Side-chain changes at a nanobody interface with a DUF3168 protein

The target was a DUF3168 domain-containing protein from Alphaproteobacteria. Its binding site combined helical surfaces with neighbouring loops. All structures and shifts in binding described here were predicted by computation, not observed in experiments.

Target sequence: MTSLVVYDAVRSRIETQWTATPIAWPNEPLTLPVEGTAGFDGCFVALEFDGRLFGQASIGAPDDQRWDEAGTVWAHVMAPAGSGERVQRGHAVAFVDLFRGQEIGAIEFQDCEIGPGGPDEDGSWWRISVRIEFTRQA

Starting nanobody, 118 residues: ELQLVESGGGLVQAGGSLTVSCAASGFTFRISNMGWSRQAPGKERELVAYIDITGTTEYEDTVKGRFTISRDNAKNTLYLQMNSLKPEDTAMYYCARIDFTLGGRYYWGQGTQVTVSG

Predicted structure:
Amino acid sequence: MTSLVVYDAVRSRIETQWTATPIAWPNEPLTLPVEGTAGFDGCFVALEFDGRLFGQASIGAPDDQRWDEAGTVWAHVMAPAGSGERVQRGHAVAFVDLFRGQEIGAIEFQDCEIGPGGPDEDGSWWRISVRIEFTRQA
Amino acid sequence: ELQLVESGGGLVQAGGSLTVSCAASGFTFRISNMGWSRQAPGKERELVAYIDITGTTEYEDTVKGRFTISRDNAKNTLYLQMNSLKPEDTAMYYCARIDFTLGGRYYWGQGTQVTVSG
Repeated sequence: MTSLVVYDAVRSRIETQWTATPIAWPNEPLTLPVEGTAGFDGCFVALEFDGRLFGQASIGAPDDQRWDEAGTVWAHVMAPAGSGERVQRGHAVAFVDLFRGQEIGAIEFQDCEIGPGGPDEDGSWWRISVRIEFTRQA
Repeated sequence: ELQLVESGGGLVQAGGSLTVSCAASGFTFRISNMGWSRQAPGKERELVAYIDITGTTEYEDTVKGRFTISRDNAKNTLYLQMNSLKPEDTAMYYCARIDFTLGGRYYWGQGTQVTVSG
């Protein structure tokens, strides 16, 4: 479970910098542009947070008296099924660029990976998941 | 803070050419969808050209073939090259950052006036 510090920092960066698609935040309603909105390609990004805290004994850090946090922010780039992947992968790359090599306070964003595409559970959406790894020393 | 500053407008004879530009700051330009809108006197503002983060462009039908939108991500600058200008192209031209996170909102600059005389 990602800490509130990480959740708030990631959310703030997305809210201040990302405008390319609607964002589906966990357990919040999603608002899509009206059909036919100029320039809208039908894509959105759904966010998922995963992480855990480690004590010094858990990771063996010899001089560190603090808790470490490591985890993943998942950005699932969703497009209507049958749309092709080109536009969708453009969004995935841009989302990687938002975090790649960034530090926000004590949070370091590590490797980013763009996964293979695949259908969602009911087949209405094609999903390309971006995996953004982070560490934080609390 | 977000800033969009248009420049390059002016008076041009019909058939002439003009390039307007937009200096952007206060946001990450290279991952923003951008466009040009215009508003003629007594008319509603309309999006005339759009460029996404991959460089893919889209144009309103009446300017297609005459207008070219482009971006320079290294300079945070958006351009609109306007050729074969007509009197009906007379309008205030606005740089736009297009925000799809809340149902499609546009952030505008102050605009630059383009006047095409016949």

Residues are numbered sequentially along each chain, not by an antibody scheme, and every change was made in the binder. In its first binding loop, CDR1, Thr28 hydrogen-bonded to target Gln17, and Ile31 rested against target Trp18, Ala94 and Leu98. In CDR2, Tyr50 bonded to the backbone of target Gly39, and Thr54 and Thr56 to target Arg86. In CDR3, Phe100 paired its backbone with that of target Thr19 and lay against target Ala20, Thr21, Gly39 and Phe40. Each mutant was built on, and compared with, the best design so far, called the incumbent.

With R30Y+I53F in place, the binder was predicted to bind worse. Arg30 had grazed target Asp97, and Ile53 had leaned on target His91. The mutant could not be placed reliably, so crowding by the new aromatic rings was only a possibility.

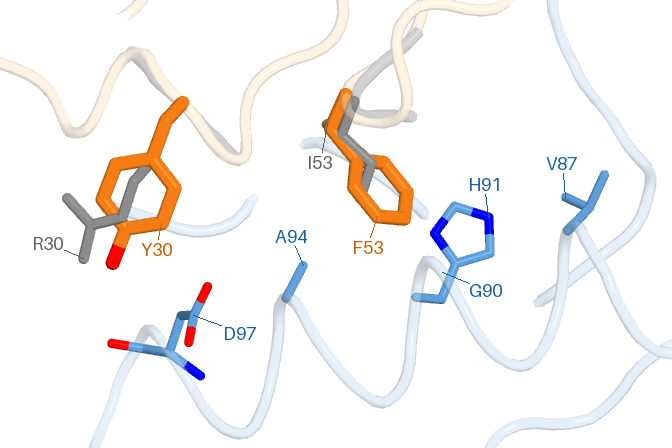
R30Y+I53F overlaid on the earlier pose near target His91, Ala94 and Asp97, with old side chains gray, new ones orange and target residues blue. Dashes in these pictures mark polar contacts in a single prediction; the text follows the consensus of the predictions, so the two can differ.

T56S+G103Y+Y106S was modelled next and appeared to impair binding. Thr56 had bonded to target Arg86, while Gly103 and Tyr106 had skimmed target Pro33 and Ala38, respectively. No dependable pose emerged to explain the loss, and the starting design stayed.

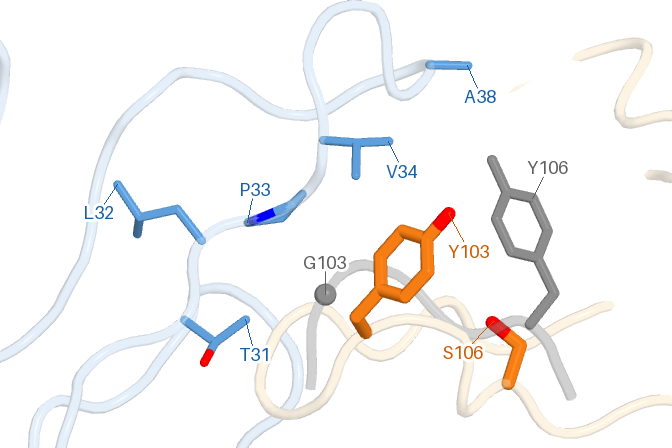
G103Y+Y106S beside target Thr31, Leu32, Pro33 and Ala38.

For T28I, predicted target engagement was greatly improved, and this mutant became the incumbent. Ile28 kept the backbone hydrogen bond to target Gln17 but traded threonine's side-chain bond for packing against the same residue. Glutamine has a nonpolar stretch beneath its amide, and covering it may have been worth more than a hydrogen bond that competed with water.

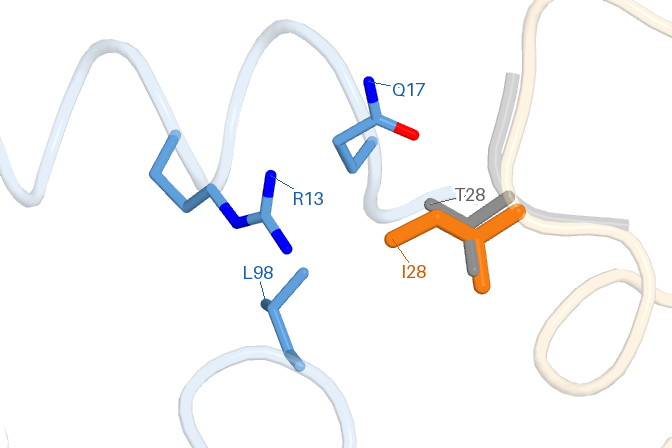
T28I among target Arg13, Gln17 and Leu98.

Carrying R30K+E58T, the binder was expected to bind about as well as before, and neither change was kept. In the incumbent, Arg30 now formed a salt bridge with target Asp97, which lysine, also positive, reproduced. Thr58 gave up only a marginal contact between Glu58 and target Gly39.

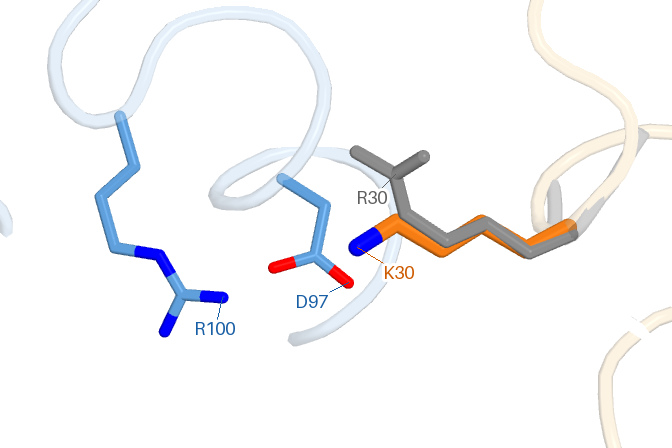
R30K beside target Asp97 and Arg100.

When I53L+T56D+T101S was modelled, it appeared to enhance binding, and all three changes were carried forward. Leu53 settled against target Gly90 and Ala94, which Ile53 had only brushed in the incumbent. Asp56 turned the hydrogen bond with target Arg86 into a salt bridge. Ser101 exchanged threonine's packing on target Trp18 and Thr19 for a backbone-to-backbone bond with target Thr21. Better fit against the helix and complementary charge were both plausible causes, but no change was tested alone.

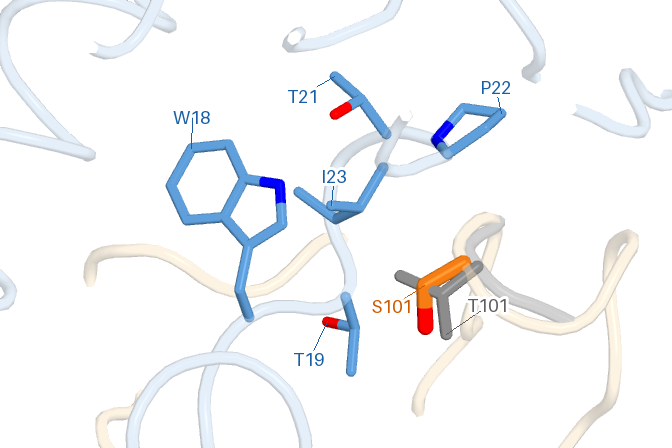
T101S near target Trp18, Thr19 and Thr21.

Computed engagement after F100Y was comparable to that of the incumbent, so Phe100 stayed. Tyrosine preserved the existing contacts and added hydrogen bonds to the backbone of target Ala38 and Phe40. These perhaps only repaid the cost of stripping water from its hydroxyl.

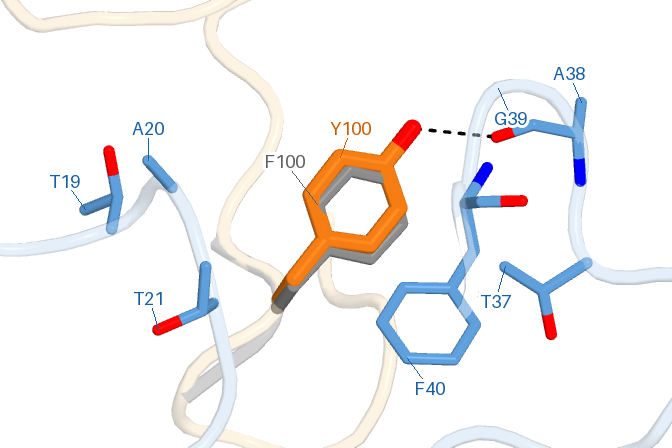
F100Y among target Ala20, Thr21, Ala38, Gly39 and Phe40.

With S32N, the binder was predicted to hold the target less well. Ser32 had scarcely reached target Thr19, whereas Asn32 hydrogen-bonded to it, and binder Ser101 gained a bond to the backbone of target Trp18. These contacts did not explain the decline, a reminder that extra hydrogen bonds need not help.

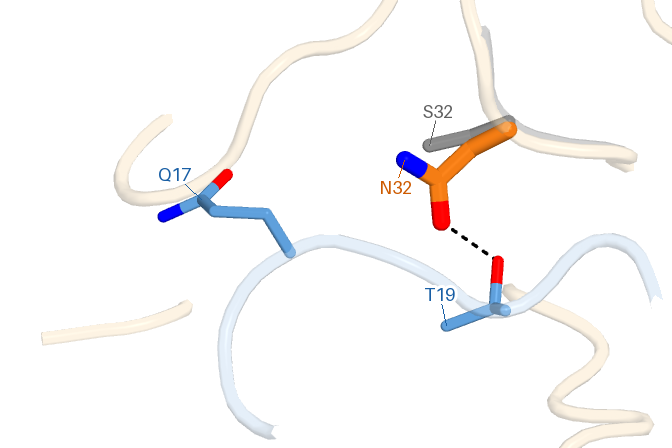
S32N beside target Gln17 and Thr19.

Modelling of Y50K+G103L suggested impaired binding. Lys50 still lay against target Gly39 but lacked tyrosine's bond to its backbone. Leu103 covered target Thr31, Leu32 and Pro33, where glycine had hardly made contact. Losing the tyrosine may have outweighed that packing, or the loop may have needed glycine's flexibility.

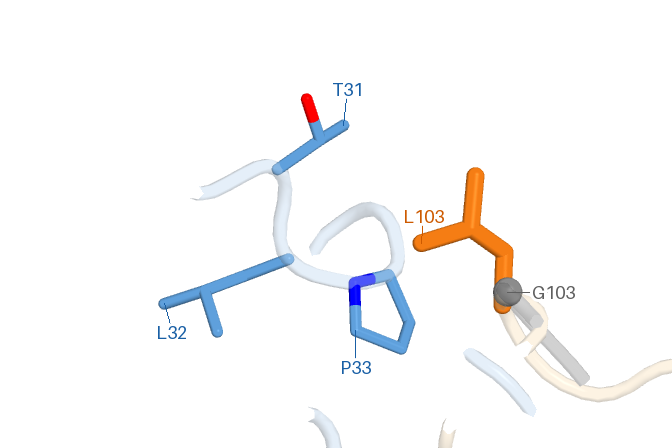
G103L beside target Thr31, Leu32 and Pro33.

The predicted effect of G26L+I31P+R97N was a large reduction in engagement. Gly26 had been at the edge of target Gln17, Ile31 had filled the patch of target Trp18, Ala94 and Leu98, and Arg97 had bonded to the backbone of target Gln17 while resting on target Thr19. The mutant had no reliable pose. Proline could have distorted CDR1 and asparagine could have lacked arginine's reach, but the effects were inseparable.

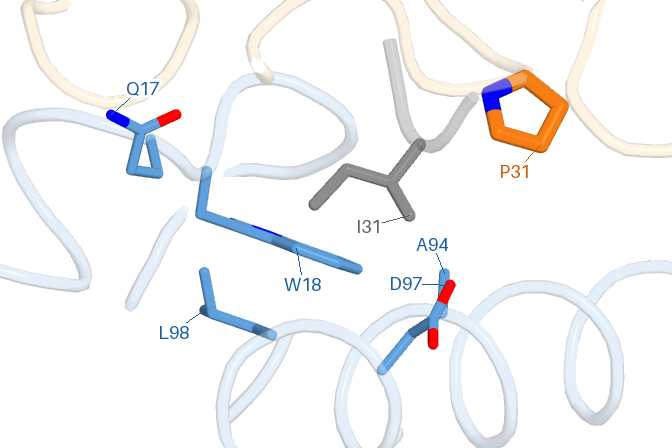
I31P overlaid on the earlier pose near target Trp18, Ala94 and Leu98.

With D99S in place, the binder was expected to bind worse. Serine lay against target Thr19 as aspartate had. Elsewhere, hydrogen bonds appeared to target Thr16, Thr19 and Gly39, while binder Leu53 lost its packing on target Gly90. This mixed picture offered no clear cause.

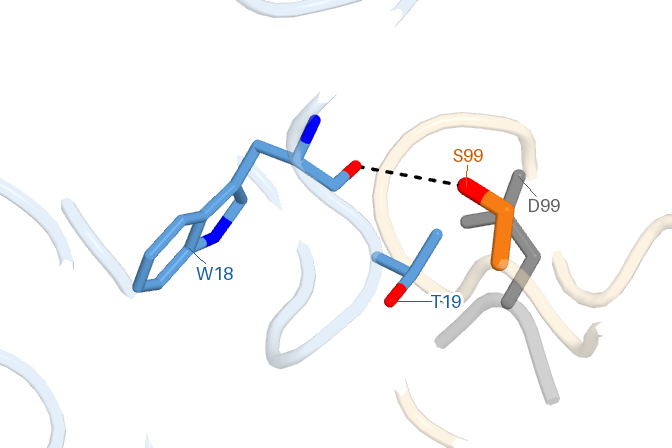
D99S beside target Trp18 and Thr19.

D99N, once modelled, also appeared to weaken binding. The contact with target Thr19 persisted, and other binder residues gained packing on target Ala20, Pro22 and Ala38. Asparagine nearly matches aspartate in shape but, like serine, is neutral. The two results therefore suggested that the charge of Asp99 mattered, although it formed no salt bridge with the target.

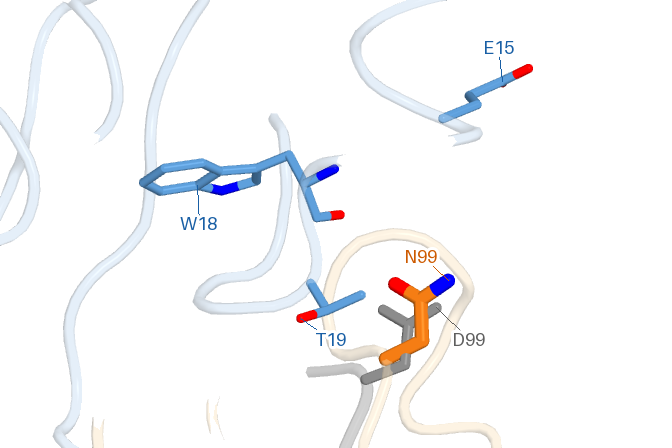
D99N near target Glu15, Trp18 and Thr19.

For I98V+G104L, computed engagement improved, and the mutant became the incumbent. Val98, like isoleucine, only grazed target Thr19. Leu104 reached target Thr37, whereas glycine had made no lasting contact, and binder Glu58 gained a bond to the backbone of target Gly39. Leucine against threonine's methyl group was a reasonable source of the gain, though valine's share remained unknown.

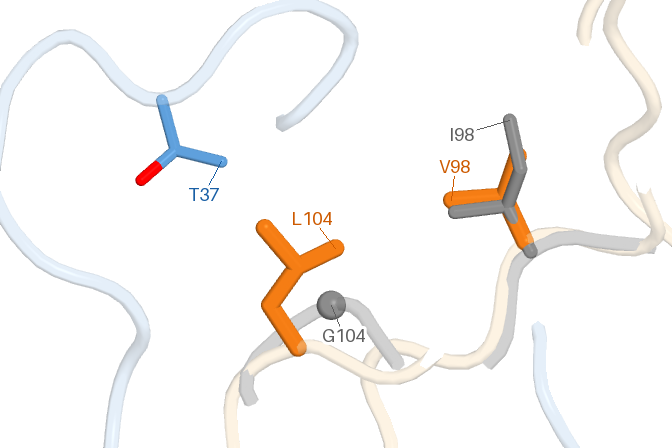
I98V+G104L shown with target Thr37.

Bearing F27L+E58S+D99L, the binder was predicted to bind far worse. Leu27 stayed as marginal to target Gln17 as phenylalanine had been, Ser58 lost the bond to target Gly39, and Leu99 kept contact with target Thr19 but carried no charge. Despite some new contacts elsewhere, binder Thr54 and Arg97 lost their bonds to target Arg86 and Gln17, and Leu104 left target Thr37. This fitted a role for Asp99 in organising the interface, without isolating it.

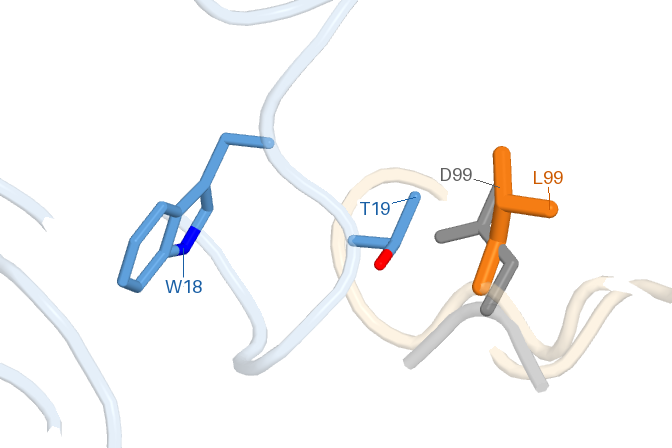
D99L beside target Trp18 and Thr19.

In the model, I31M appeared to impair binding. Of isoleucine's three target partners, Trp18, Ala94 and Leu98, methionine retained only Leu98. Binder Leu53, Thr54 and Arg97 also lost contacts with target Gly90, Arg86 and Gln17, respectively. A compact, branched side chain probably seated the binder on this patch better than a long, flexible one.

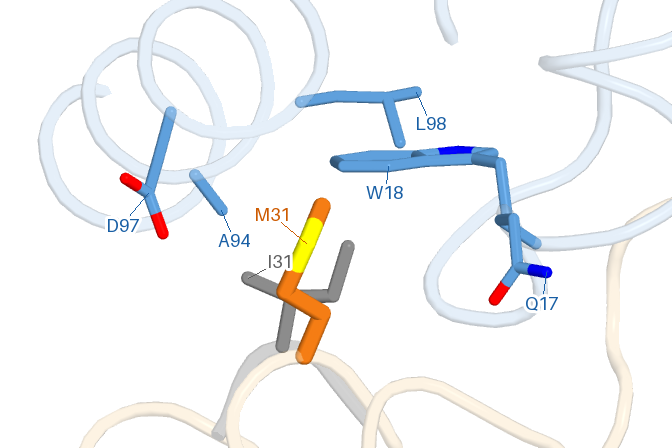
I31M among target Trp18, Ala94 and Leu98.

Under I28V+V98A+F100M, predicted engagement fell sharply. Val28 and Met100 kept their predecessors' partners, the Ala98 backbone bonded to target Thr19, and binder Glu58 lost its bond to target Gly39. Such modest differences did not account for so large a fall. All three side chains were smaller, however, and may have covered the same surfaces less fully.

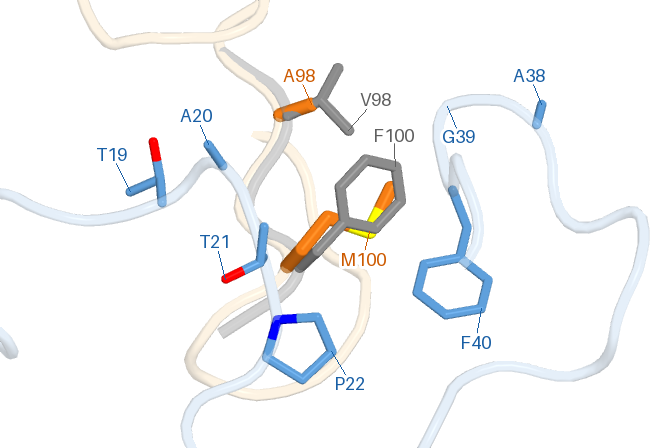
V98A+F100M near target Thr19, Ala20, Thr21, Gly39 and Phe40.

With R30K+V98E in place, the binder was expected to bind far worse. Lys30 kept the salt bridge to target Asp97 and avoided arginine's close approach to target Arg100. The Glu98 backbone bonded to target Thr19 and binder Phe100 reached target Pro33, but Glu58 again lost its bond to target Gly39. Because R30K had been tolerated in an earlier pairing, suspicion fell on placing a charge at the previously hydrophobic position 98.

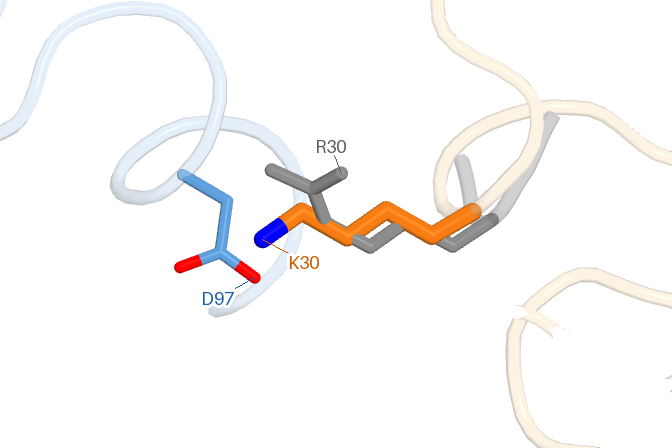
R30K beside target Asp97.

The best design overall was thus T28I+I53L+T56D+I98V+T101S+G104L. It was predicted to bind far better than the starting nanobody, and its interface was modelled with confidence.

Final sequence: ELQLVESGGGLVQAGGSLTVSCAASGFIFRISNMGWSRQAPGKERELVAYIDLTGDTEYEDTVKGRFTISRDNAKNTLYLQMNSLKPEDTAMYYCARVDFSLGLRYYWGQGTQVTVSG

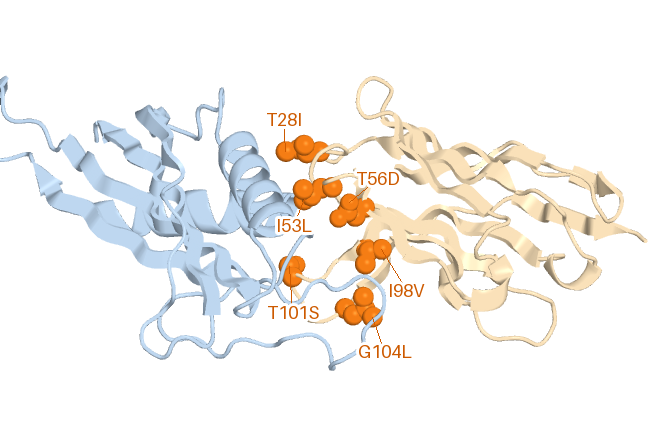
The final complex, with the target pale blue, the binder pale orange and side chains that differ from the start as orange spheres.

Taken together, the predictions favoured branched hydrophobic side chains on and beside the target's helices: Ile28 on target Gln17, Ile31 on target Trp18, Ala94 and Leu98, and Leu53 on target Gly90 and Ala94. Complementary charges accompanied them, with Asp56 joining Thr54 at target Arg86, and arginine or lysine at binder position 30 facing target Asp97. Along the target's loops, the favoured designs offered an aromatic ring at position 100 with its backbone paired to target Thr19, Tyr50 and Glu58 at target Gly39, and Leu104 on target Thr37. They also retained Arg97, a small Ser32, a negative Asp99 and a branched hydrophobic residue at 98. The predictions argued against methionine at binder position 31, asparagine at 32 and a neutral residue at 99, and, from combined changes only, against proline at 31, glutamate at 98 and shrinking several hydrophobic side chains at once. Added hydrogen bonds alone brought no predicted gain.